Biochemist: How does a small helical binder cover a patch of leucine, valine and phenylalanine when the rim is crowded with charges, most of them acidic? That is the problem posed by this site on a DUF4192 family protein from Streptomyces.

The target sequence is: MVSSEIILGLQDPQTRDAALSTGEGDDLPYERQLWGNLARRCVPPHTDKAPPLLTLLGWAAWRQGDTTTASHAFTDALDIYPGYTLAGLLLGEIRTECDPASILEVFRDEAARFTASRADLDTL

The starting binder, a minibinder of 67 residues, is: NNLSPKEMYRRDARAVLARYKGRLLSEKNPKKKRNLVAQVRLEFFYLREKYGVPPDPEIEEKLESYI

A model of the two together, with the target as the first chain:
């Protein structure tokens, strides 16, 4: 699988949201390494592709309890694109000491809504 | 299909608020209440992405009234 195809696919909000909802605890170290490596590949002129990857990196780190890495990753995403609203929202929730399990619940509910909608279309 | 994107956002955001209202008003633990508010804010984020609209002052004021 080519890194550029993964990076470009994650620009799509539905693909990004699916990635936010997945991963078990044991998978989180591999996810951090993957997202970090992909984000570092977003060099000029493609620096603007990094915010989704940095957000996924920060999210995986936060789920492991590493709020320092998470805060840095979300801040880096906002440094590249201040309008990347998801990173700003998640950074704010770290600062108010929100439990990431509560956030994951919403990510999973959103992913389930897409799956249910597709199942409805397929029954026709 | 008579609703604008702003009106569709308001309709759906009010539905989110209705789903969380009982829990928000009854929750006494400040940490658990912040978790619920975070969930509502994330639901609003998804709706704003869906409809392509900015935050709505009426919706934000309504959420604040439950805090």
């Amino acid at each position: 699988m080519v890194s550029s195809e993964i990076i470009l696919g994650l620009q799509d909000p539905q693909t990004r949201d699916a990635a936010l909802s997945t991963g078990e605890g044991d998978d989180l170290p591999y996810e951090r390494q993957l997202w970090g490596n992909l984000a570092r590949r977003c060099v000029p002129p493609h620096t603007d592709k990094a915010p989704p990857l940095l957000t996924l990196l920060g999210w995986a780190a936060w789920r492991q309890g590493d709020t320092t890495t998470a805060s840095h990753a979300f801040t880096d995403a906002l440094d590249i694109y201040p309008g990347y609203t998801l990173a700003g929202l998640l950074l704010g929730e770290i600062r108010t000491e929100c439990d990431p399990a509560s956030i994951l619940e919403v990510f999973r509910d959103e992913a389930a809504r897409f799956t249910a909608s597709r199942a409805d279309l397929d029954t026709l | 299909n008579n609703l604008s994107p702003k009106e569709m956002y308001r309709r759906d955001a009010r539905a989110v608020l209705a789903r969380y209202k009982g829990r928000l008003l009854s929750e006494k633990n400040p940490k658990k209440k912040r978790n619920l508010v975070a969930q509502v804010r994330l639901e609003f984020f998804y709706l704003r992405e869906k409809y392509g609209v900015p935050p709505d002052p009426e919706i934000e004021e309504k959420l604040e009234s439950y805090i």

Structural biologist: However believable they seem, all the structures and binding effects here are computed, and none is measured. The binder meets the target through its second helix. Binder Leu42, Phe45 and Tyr46 cover a hydrophobic surface that includes target Leu86, Leu89, Ile103, Val106 and Phe107, with polar contacts on either side. Each design is compared with the reference, the best so far, which is initially the starting binder.

Biochemist: What happens with Q39E, Y46L and E49D together?

Structural biologist: That design is far inferior by the score. In the reference, binder Gln39 hydrogen bonds to target Glu105 and the backbone of Ser102, Tyr46 lies against target Asp17, Val106, Phe107 and Glu110, and Glu49 pairs with target Arg16. The edited binder has no reliable placement, so its contacts can't be read. A carboxylate facing target Glu105 and the loss of a ring are both plausible liabilities, but neither is tested alone.

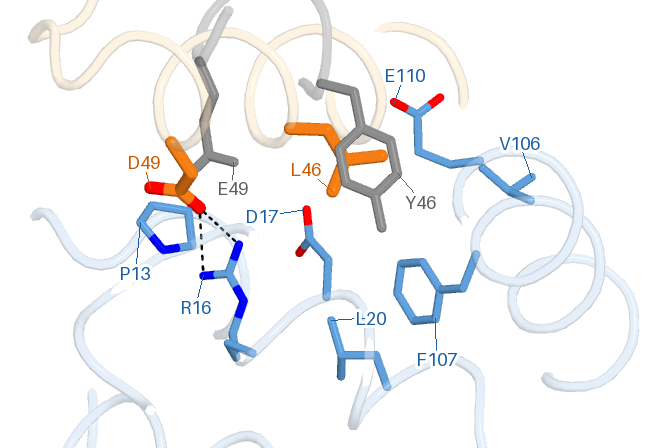
Y46L and E49D are shown near target Arg16, Asp17, Val106, Phe107 and Glu110, with old side chains in gray, new ones in orange and target residues in blue. Each close-up shows one of several predicted models, with close polar atoms joined by dashes; the text follows the consensus of the predictions, so the two can differ.

Biochemist: And E43Q, on the same helix?

Structural biologist: By the score it is superior, and it becomes the reference. Binder Glu43 rests on target Val106 and forms a salt bridge with Arg113. Gln43 gives up the bridge and only grazes the valine, while binder Tyr46 gains a hydrogen bond to target Asp17. My inference is that removing a negative charge beside this acidic, partly greasy surface is worth more than the ion pair.

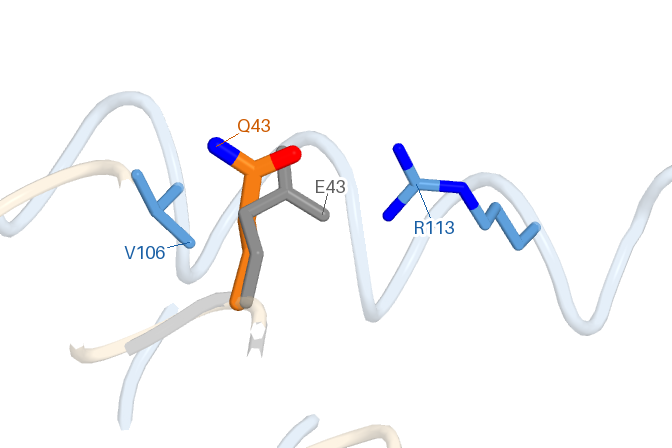
E43Q is shown with target Val106 and Arg113.

Biochemist: What does R41H do?

Structural biologist: It leaves the score essentially unchanged, so Arg41 stays. The binder's arginine just brushes target Leu89 and Glu93, whereas histidine hydrogen bonds to Glu93. An exposed hydrogen bond competes with water, which may be why it adds so little.

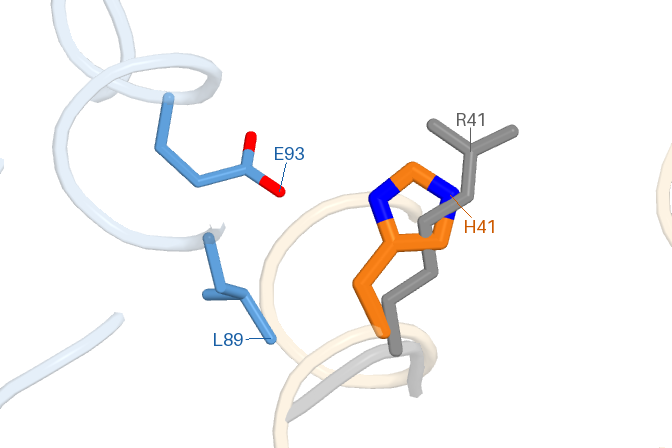
R41H is shown beside target Leu89 and Glu93.

Biochemist: How about R19N, in the first helix?

Structural biologist: This one is inferior by the score. Neither the binder's Arg19 nor the asparagine keeps a lasting contact with the target, although the hydrogen bond from binder Tyr46 to target Asp17 disappears. The effect may be indirect, since asparagine is a poorer helix former than arginine, but the contacts don't settle it.

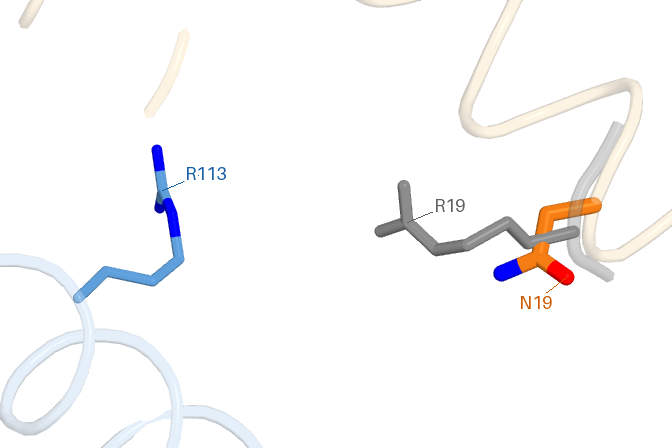
R19N is shown with target Arg113.

Biochemist: What comes of combining K21R, L42F and Y46F?

Structural biologist: The combination is superior by the score, and all three edits enter the reference. Binder Leu42 touches target Leu89, Val106 and Phe107. Phe42 keeps Leu89 and Phe107, leaves Val106, and reaches Leu90, Glu93 and Ile103. Binder Phe46 retains the tyrosine's packing but has no hydroxyl for target Asp17, so that hydrogen bond looks dispensable. Binder position 21 stays off the interface. Fuller coverage of the hydrophobic patch is an attractive explanation, though the credit belongs to the set.

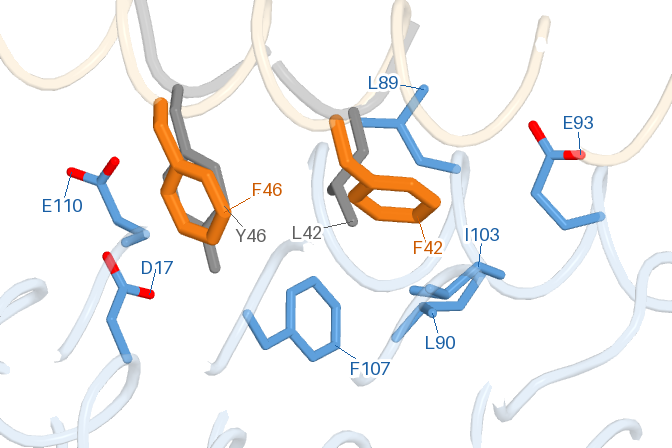
L42F and Y46F are shown among target Asp17, Leu89, Leu90, Glu93, Ile103, Phe107 and Glu110.

Biochemist: And R34Q with A38M and Q43R?

Structural biologist: The score rates that design inferior. Binder Arg34 hydrogen bonds to the backbone of target Thr96, whereas Gln34 merely leans on Cys98. Met38 extends the alanine's contact with target Glu93 to Cys98, Ser102 and Ile103, and Arg43 lies against target Val106 and pairs with Asp109. The added contacts don't ensure an improvement. The lost backbone bond or crowding by methionine could be responsible.

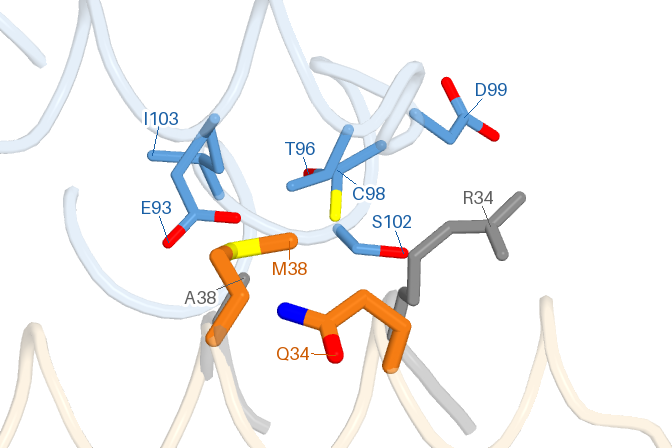
A38M and R34Q are shown near target Glu93, Thr96, Cys98, Ser102 and Ile103.

Biochemist: What about M8K?

Structural biologist: The design is level with the reference by the score, and the edit is dropped. Binder position 8, in the first helix, engages the target with neither side chain, so the added charge has no partner there.

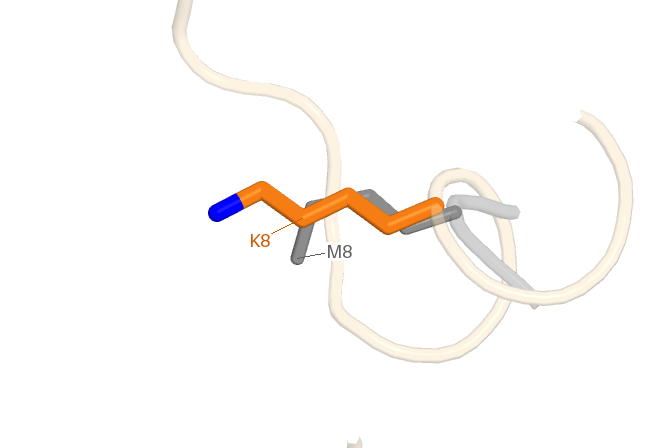
M8K is shown, with no target residue near enough to draw.

Biochemist: How does the charge reversal K62E fare?

Structural biologist: Again the score hardly moves, and Lys62 remains. It sits in the binder's third helix, where both lysine and glutamate stay clear of the target. Charge seems to matter little at this position.

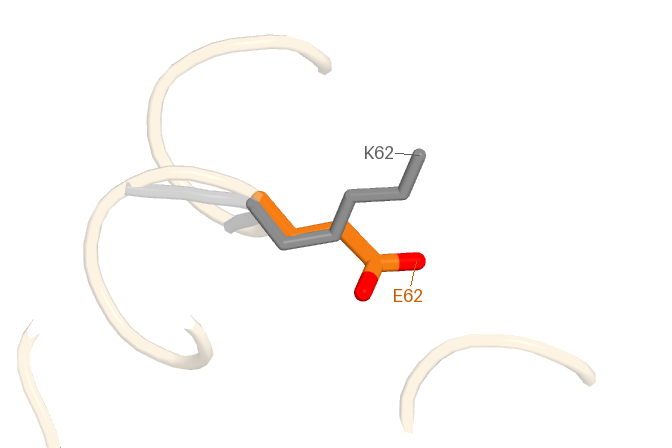
K62E is shown, with no target residue in drawing range.

Biochemist: What do N35D, F46L and E49D do as a group?

Structural biologist: They give a design that is inferior by the score. Binder Asp35 keeps the asparagine's hydrogen bond to the backbone of target Asp99, but brings a negative charge to an acidic loop. Leu46 loses the ring's contact with target Val106, which binder Gln43 now rests against. Asp49 still pairs with target Arg16, remains close to Asp17, and adds a contact with Pro13. I suspect the thinner packing or the extra charge, but can't separate them.

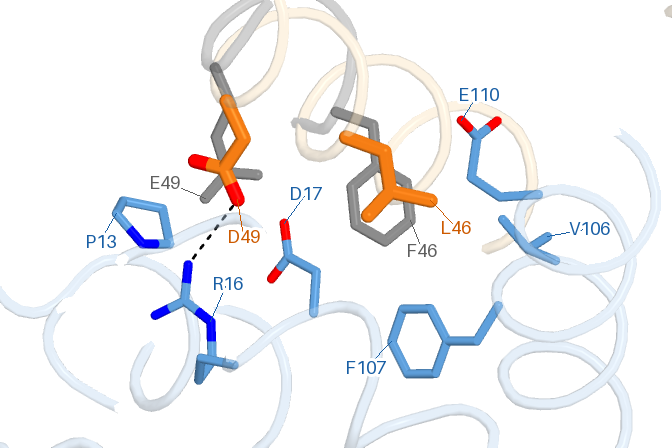
F46L and E49D are shown with target Pro13, Arg16, Asp17, Val106, Phe107 and Glu110.

Biochemist: And F45E alone?

Structural biologist: By the score it is far inferior. Binder Phe45 covers target Thr85, Leu86 and Leu89, and with glutamate there the prediction finds no convincing way to dock the binder. A carboxylate against those leucines would have to shed water with little compensation, so the ring probably serves as an anchor.

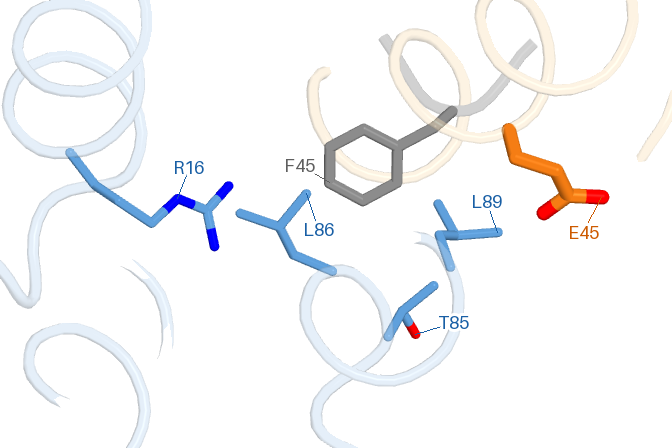
F45E is shown near target Arg16, Thr85, Leu86 and Leu89.

Biochemist: What is the result of F46W?

Structural biologist: It too is far inferior by the score. Binder Phe46 fits among target Asp17, Val106, Phe107 and Glu110, while the tryptophan design has no trustworthy bound arrangement. Since tyrosine and phenylalanine are both accommodated, I infer that the space suits a single ring and that indole is too broad.

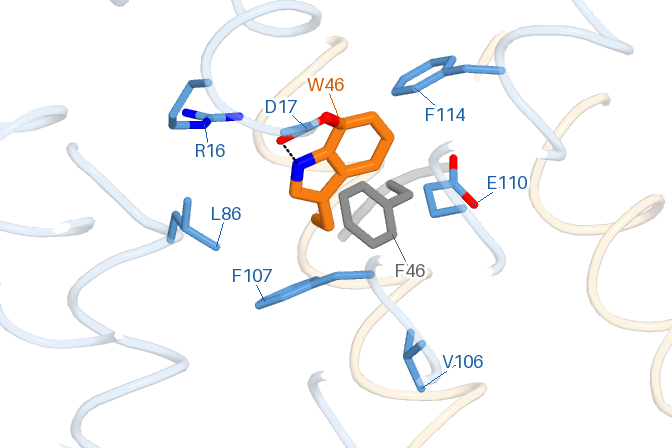
F46W is shown among target Arg16, Asp17, Leu86, Val106, Phe107, Glu110 and Phe114.

Biochemist: How about V37A?

Structural biologist: That edit makes the design superior by the score, and it joins the reference. Neither side chain at binder position 37 has a persistent target contact, but Arg41, a turn along the helix, gains a salt bridge with target Glu93. Alanine favors helices more than branched valine does, and may steady this segment or give the arginine room.

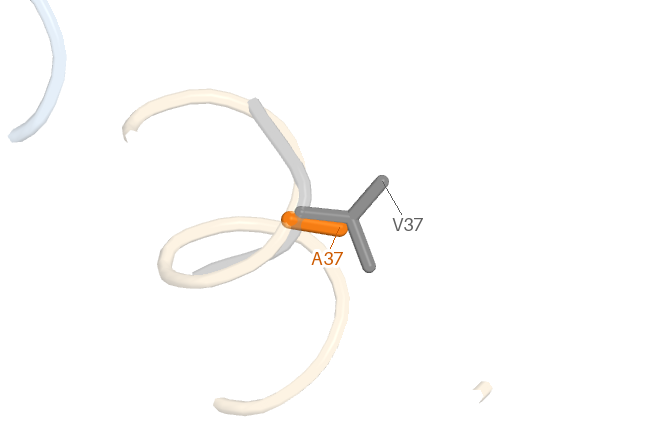
V37A is shown, with no target residue close enough to appear.

Biochemist: What does F42Y do?

Structural biologist: The score puts it far below the reference, a greatly inferior design. Binder Tyr42 keeps the phenylalanine's contacts with target Leu86, Leu89, Leu90, Glu93, Ile103 and Phe107, and adds hydrogen bonds to the backbone of Leu89 and Leu90. Meanwhile binder Arg41 loses its bridge to Glu93. That target backbone is already hydrogen bonded within a helix, so the new bonds probably fail to repay the cost of burying a hydroxyl.

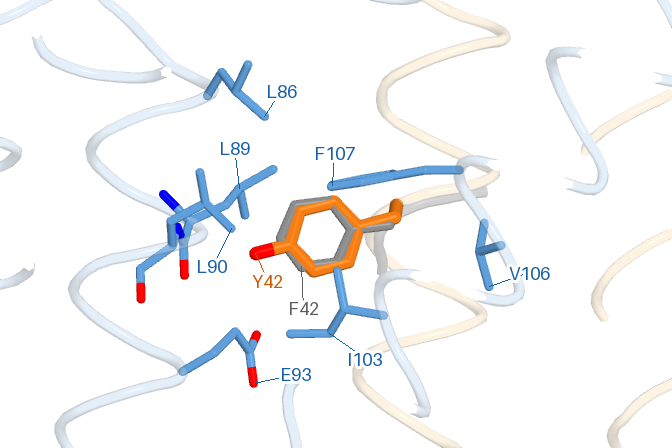
F42Y is shown among target Leu86, Leu89, Leu90, Glu93, Ile103 and Phe107.

Biochemist: And K31P?

Structural biologist: It is roughly equivalent by the score and isn't kept. Binder Lys31 only skims target Glu97, and proline loses even that. The position is near the start of the second helix, where proline is often tolerated.

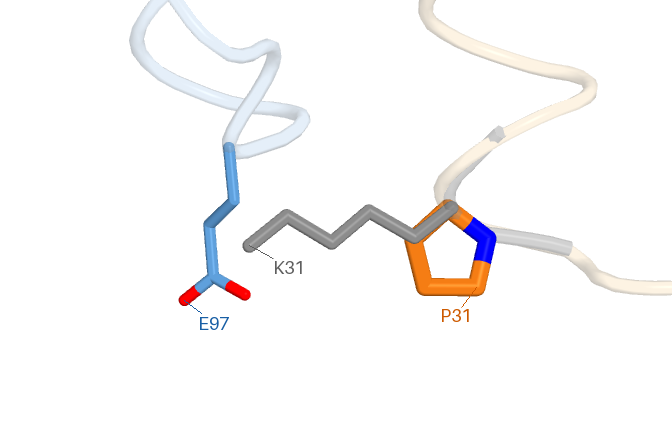
K31P is shown with target Glu97.

Biochemist: What happens with R34E, F42L and R48Q?

Structural biologist: Together they are inferior by the score. Binder Glu34 touches target Thr96 without the arginine's backbone hydrogen bond. Leu42 holds only target Ile103 and Phe107, giving up Leu86, Leu89, Leu90 and Glu93. Gln48 loses the arginine's faint contact with target Thr85 and Leu89, and the bridge from binder Arg41 to target Glu93 also goes. An underfilled pocket could contribute, but several things weaken at once.

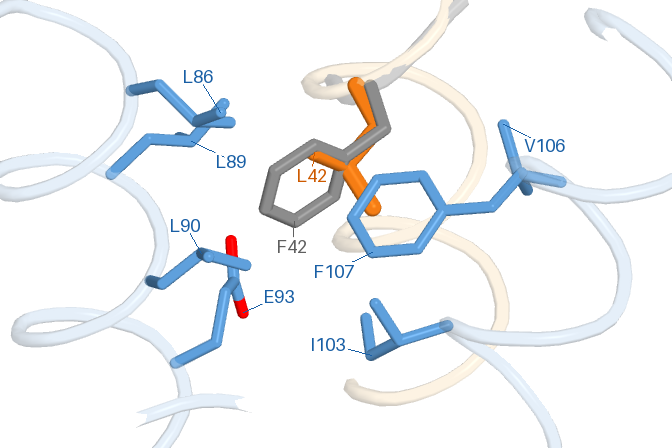
F42L is shown with target Leu86, Leu89, Leu90, Glu93, Ile103 and Phe107.

Biochemist: And Q39I, F42Y and F45M?

Structural biologist: That design is far inferior by the score, and its position on the target is uncertain. Isoleucine can't make binder Gln39's hydrogen bonds to target Ser102 and Glu105, and methionine replaces the ring lying over target Leu86 and Leu89. F42Y is already very costly alone, so this says little about the other edits individually.

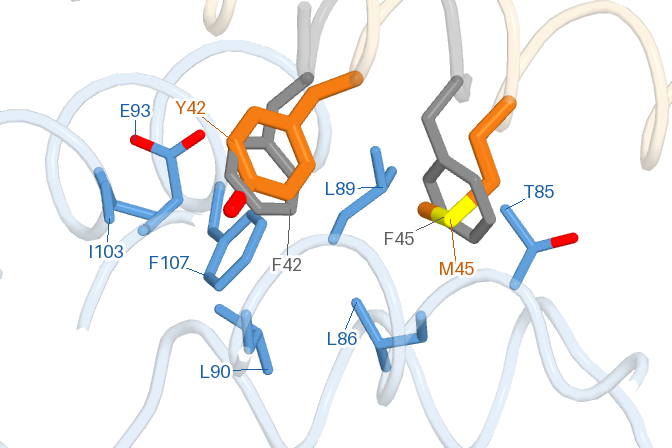
F42Y and F45M are shown near target Thr85, Leu86, Leu89, Leu90, Ile103 and Phe107.

Biochemist: What about S4T, N29S and Y66W?

Structural biologist: The score is about the same, and the reference stands. Binder positions 4 and 29 lie in loops and 66 in the third helix. None holds a contact with the target before or after, which fits the lack of effect.

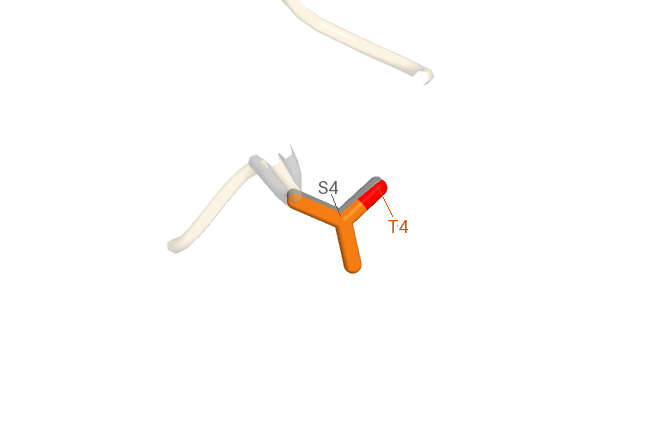
S4T is shown, with no target residue near enough to include.

Biochemist: How does the design with R34M, N35D and F42L compare?

Structural biologist: By the score it is inferior. Binder Met34 loses the arginine's hold on the backbone of target Thr96. Asp35 keeps the hydrogen bond to the backbone of target Asp99, but loses contact with Ser102 and sits near Asp99's own negative charge. Leu42 again reaches only target Ile103 and Phe107. Each change could cost something, and their shares are unresolved.

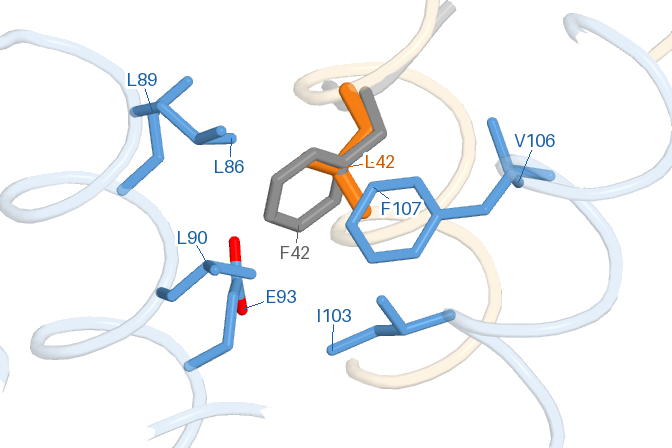
F42L is shown against target Leu86, Leu89, Leu90, Ile103, Val106 and Phe107.

Biochemist: Which design is best overall?

Structural biologist: The one carrying K21R, V37A, L42F, E43Q and Y46F. It is far superior to the start by the score, and its interface is predicted with confidence.

Its sequence is: NNLSPKEMYRRDARAVLARYRGRLLSEKNPKKKRNLAAQVRFQFFFLREKYGVPPDPEIEEKLESYI

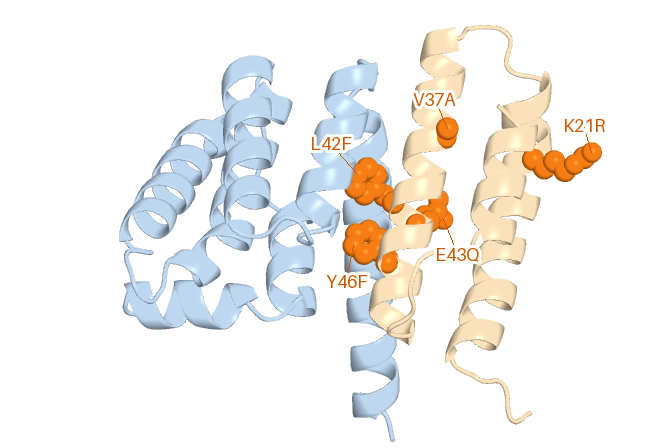
The whole final complex is shown with the target in pale blue, the binder in pale orange and the side chains that differ from the start as orange spheres.

Biochemist: So what does this target want from a binder?

Structural biologist: The predictions favor a helix presenting phenylalanines at binder positions 42, 45 and 46. Phe42 fills the space between target Leu90, Ile103 and Phe107, Phe45 covers Leu86 and Leu89, and Phe46 lies over Val106 and Phe107. They also favor neutral glutamine over glutamate at binder position 43, alanine over valine at 37, and arginine over asparagine at 19.

Around the rings, the best design uses binder Arg34, Asn35 and Gln39 to hydrogen bond to the target's backbone, keeps a small Ala38, and pairs Arg41 with target Glu93 and Glu49 with target Arg16. That evidence is softer, because most of these positions change only in combinations, and histidine at 41 scores about as well where it is tried.

The clearest things to avoid in the binder are a hydroxyl at 42, a carboxylate at 45 and tryptophan at 46. Leucine in place of the rings at 42 or 46, and new acids facing the target's acidic rim, also look unfavorable, though only as parts of combinations. The predictions reward close nonpolar fit in the center more consistently than extra hydrogen bonds or salt bridges.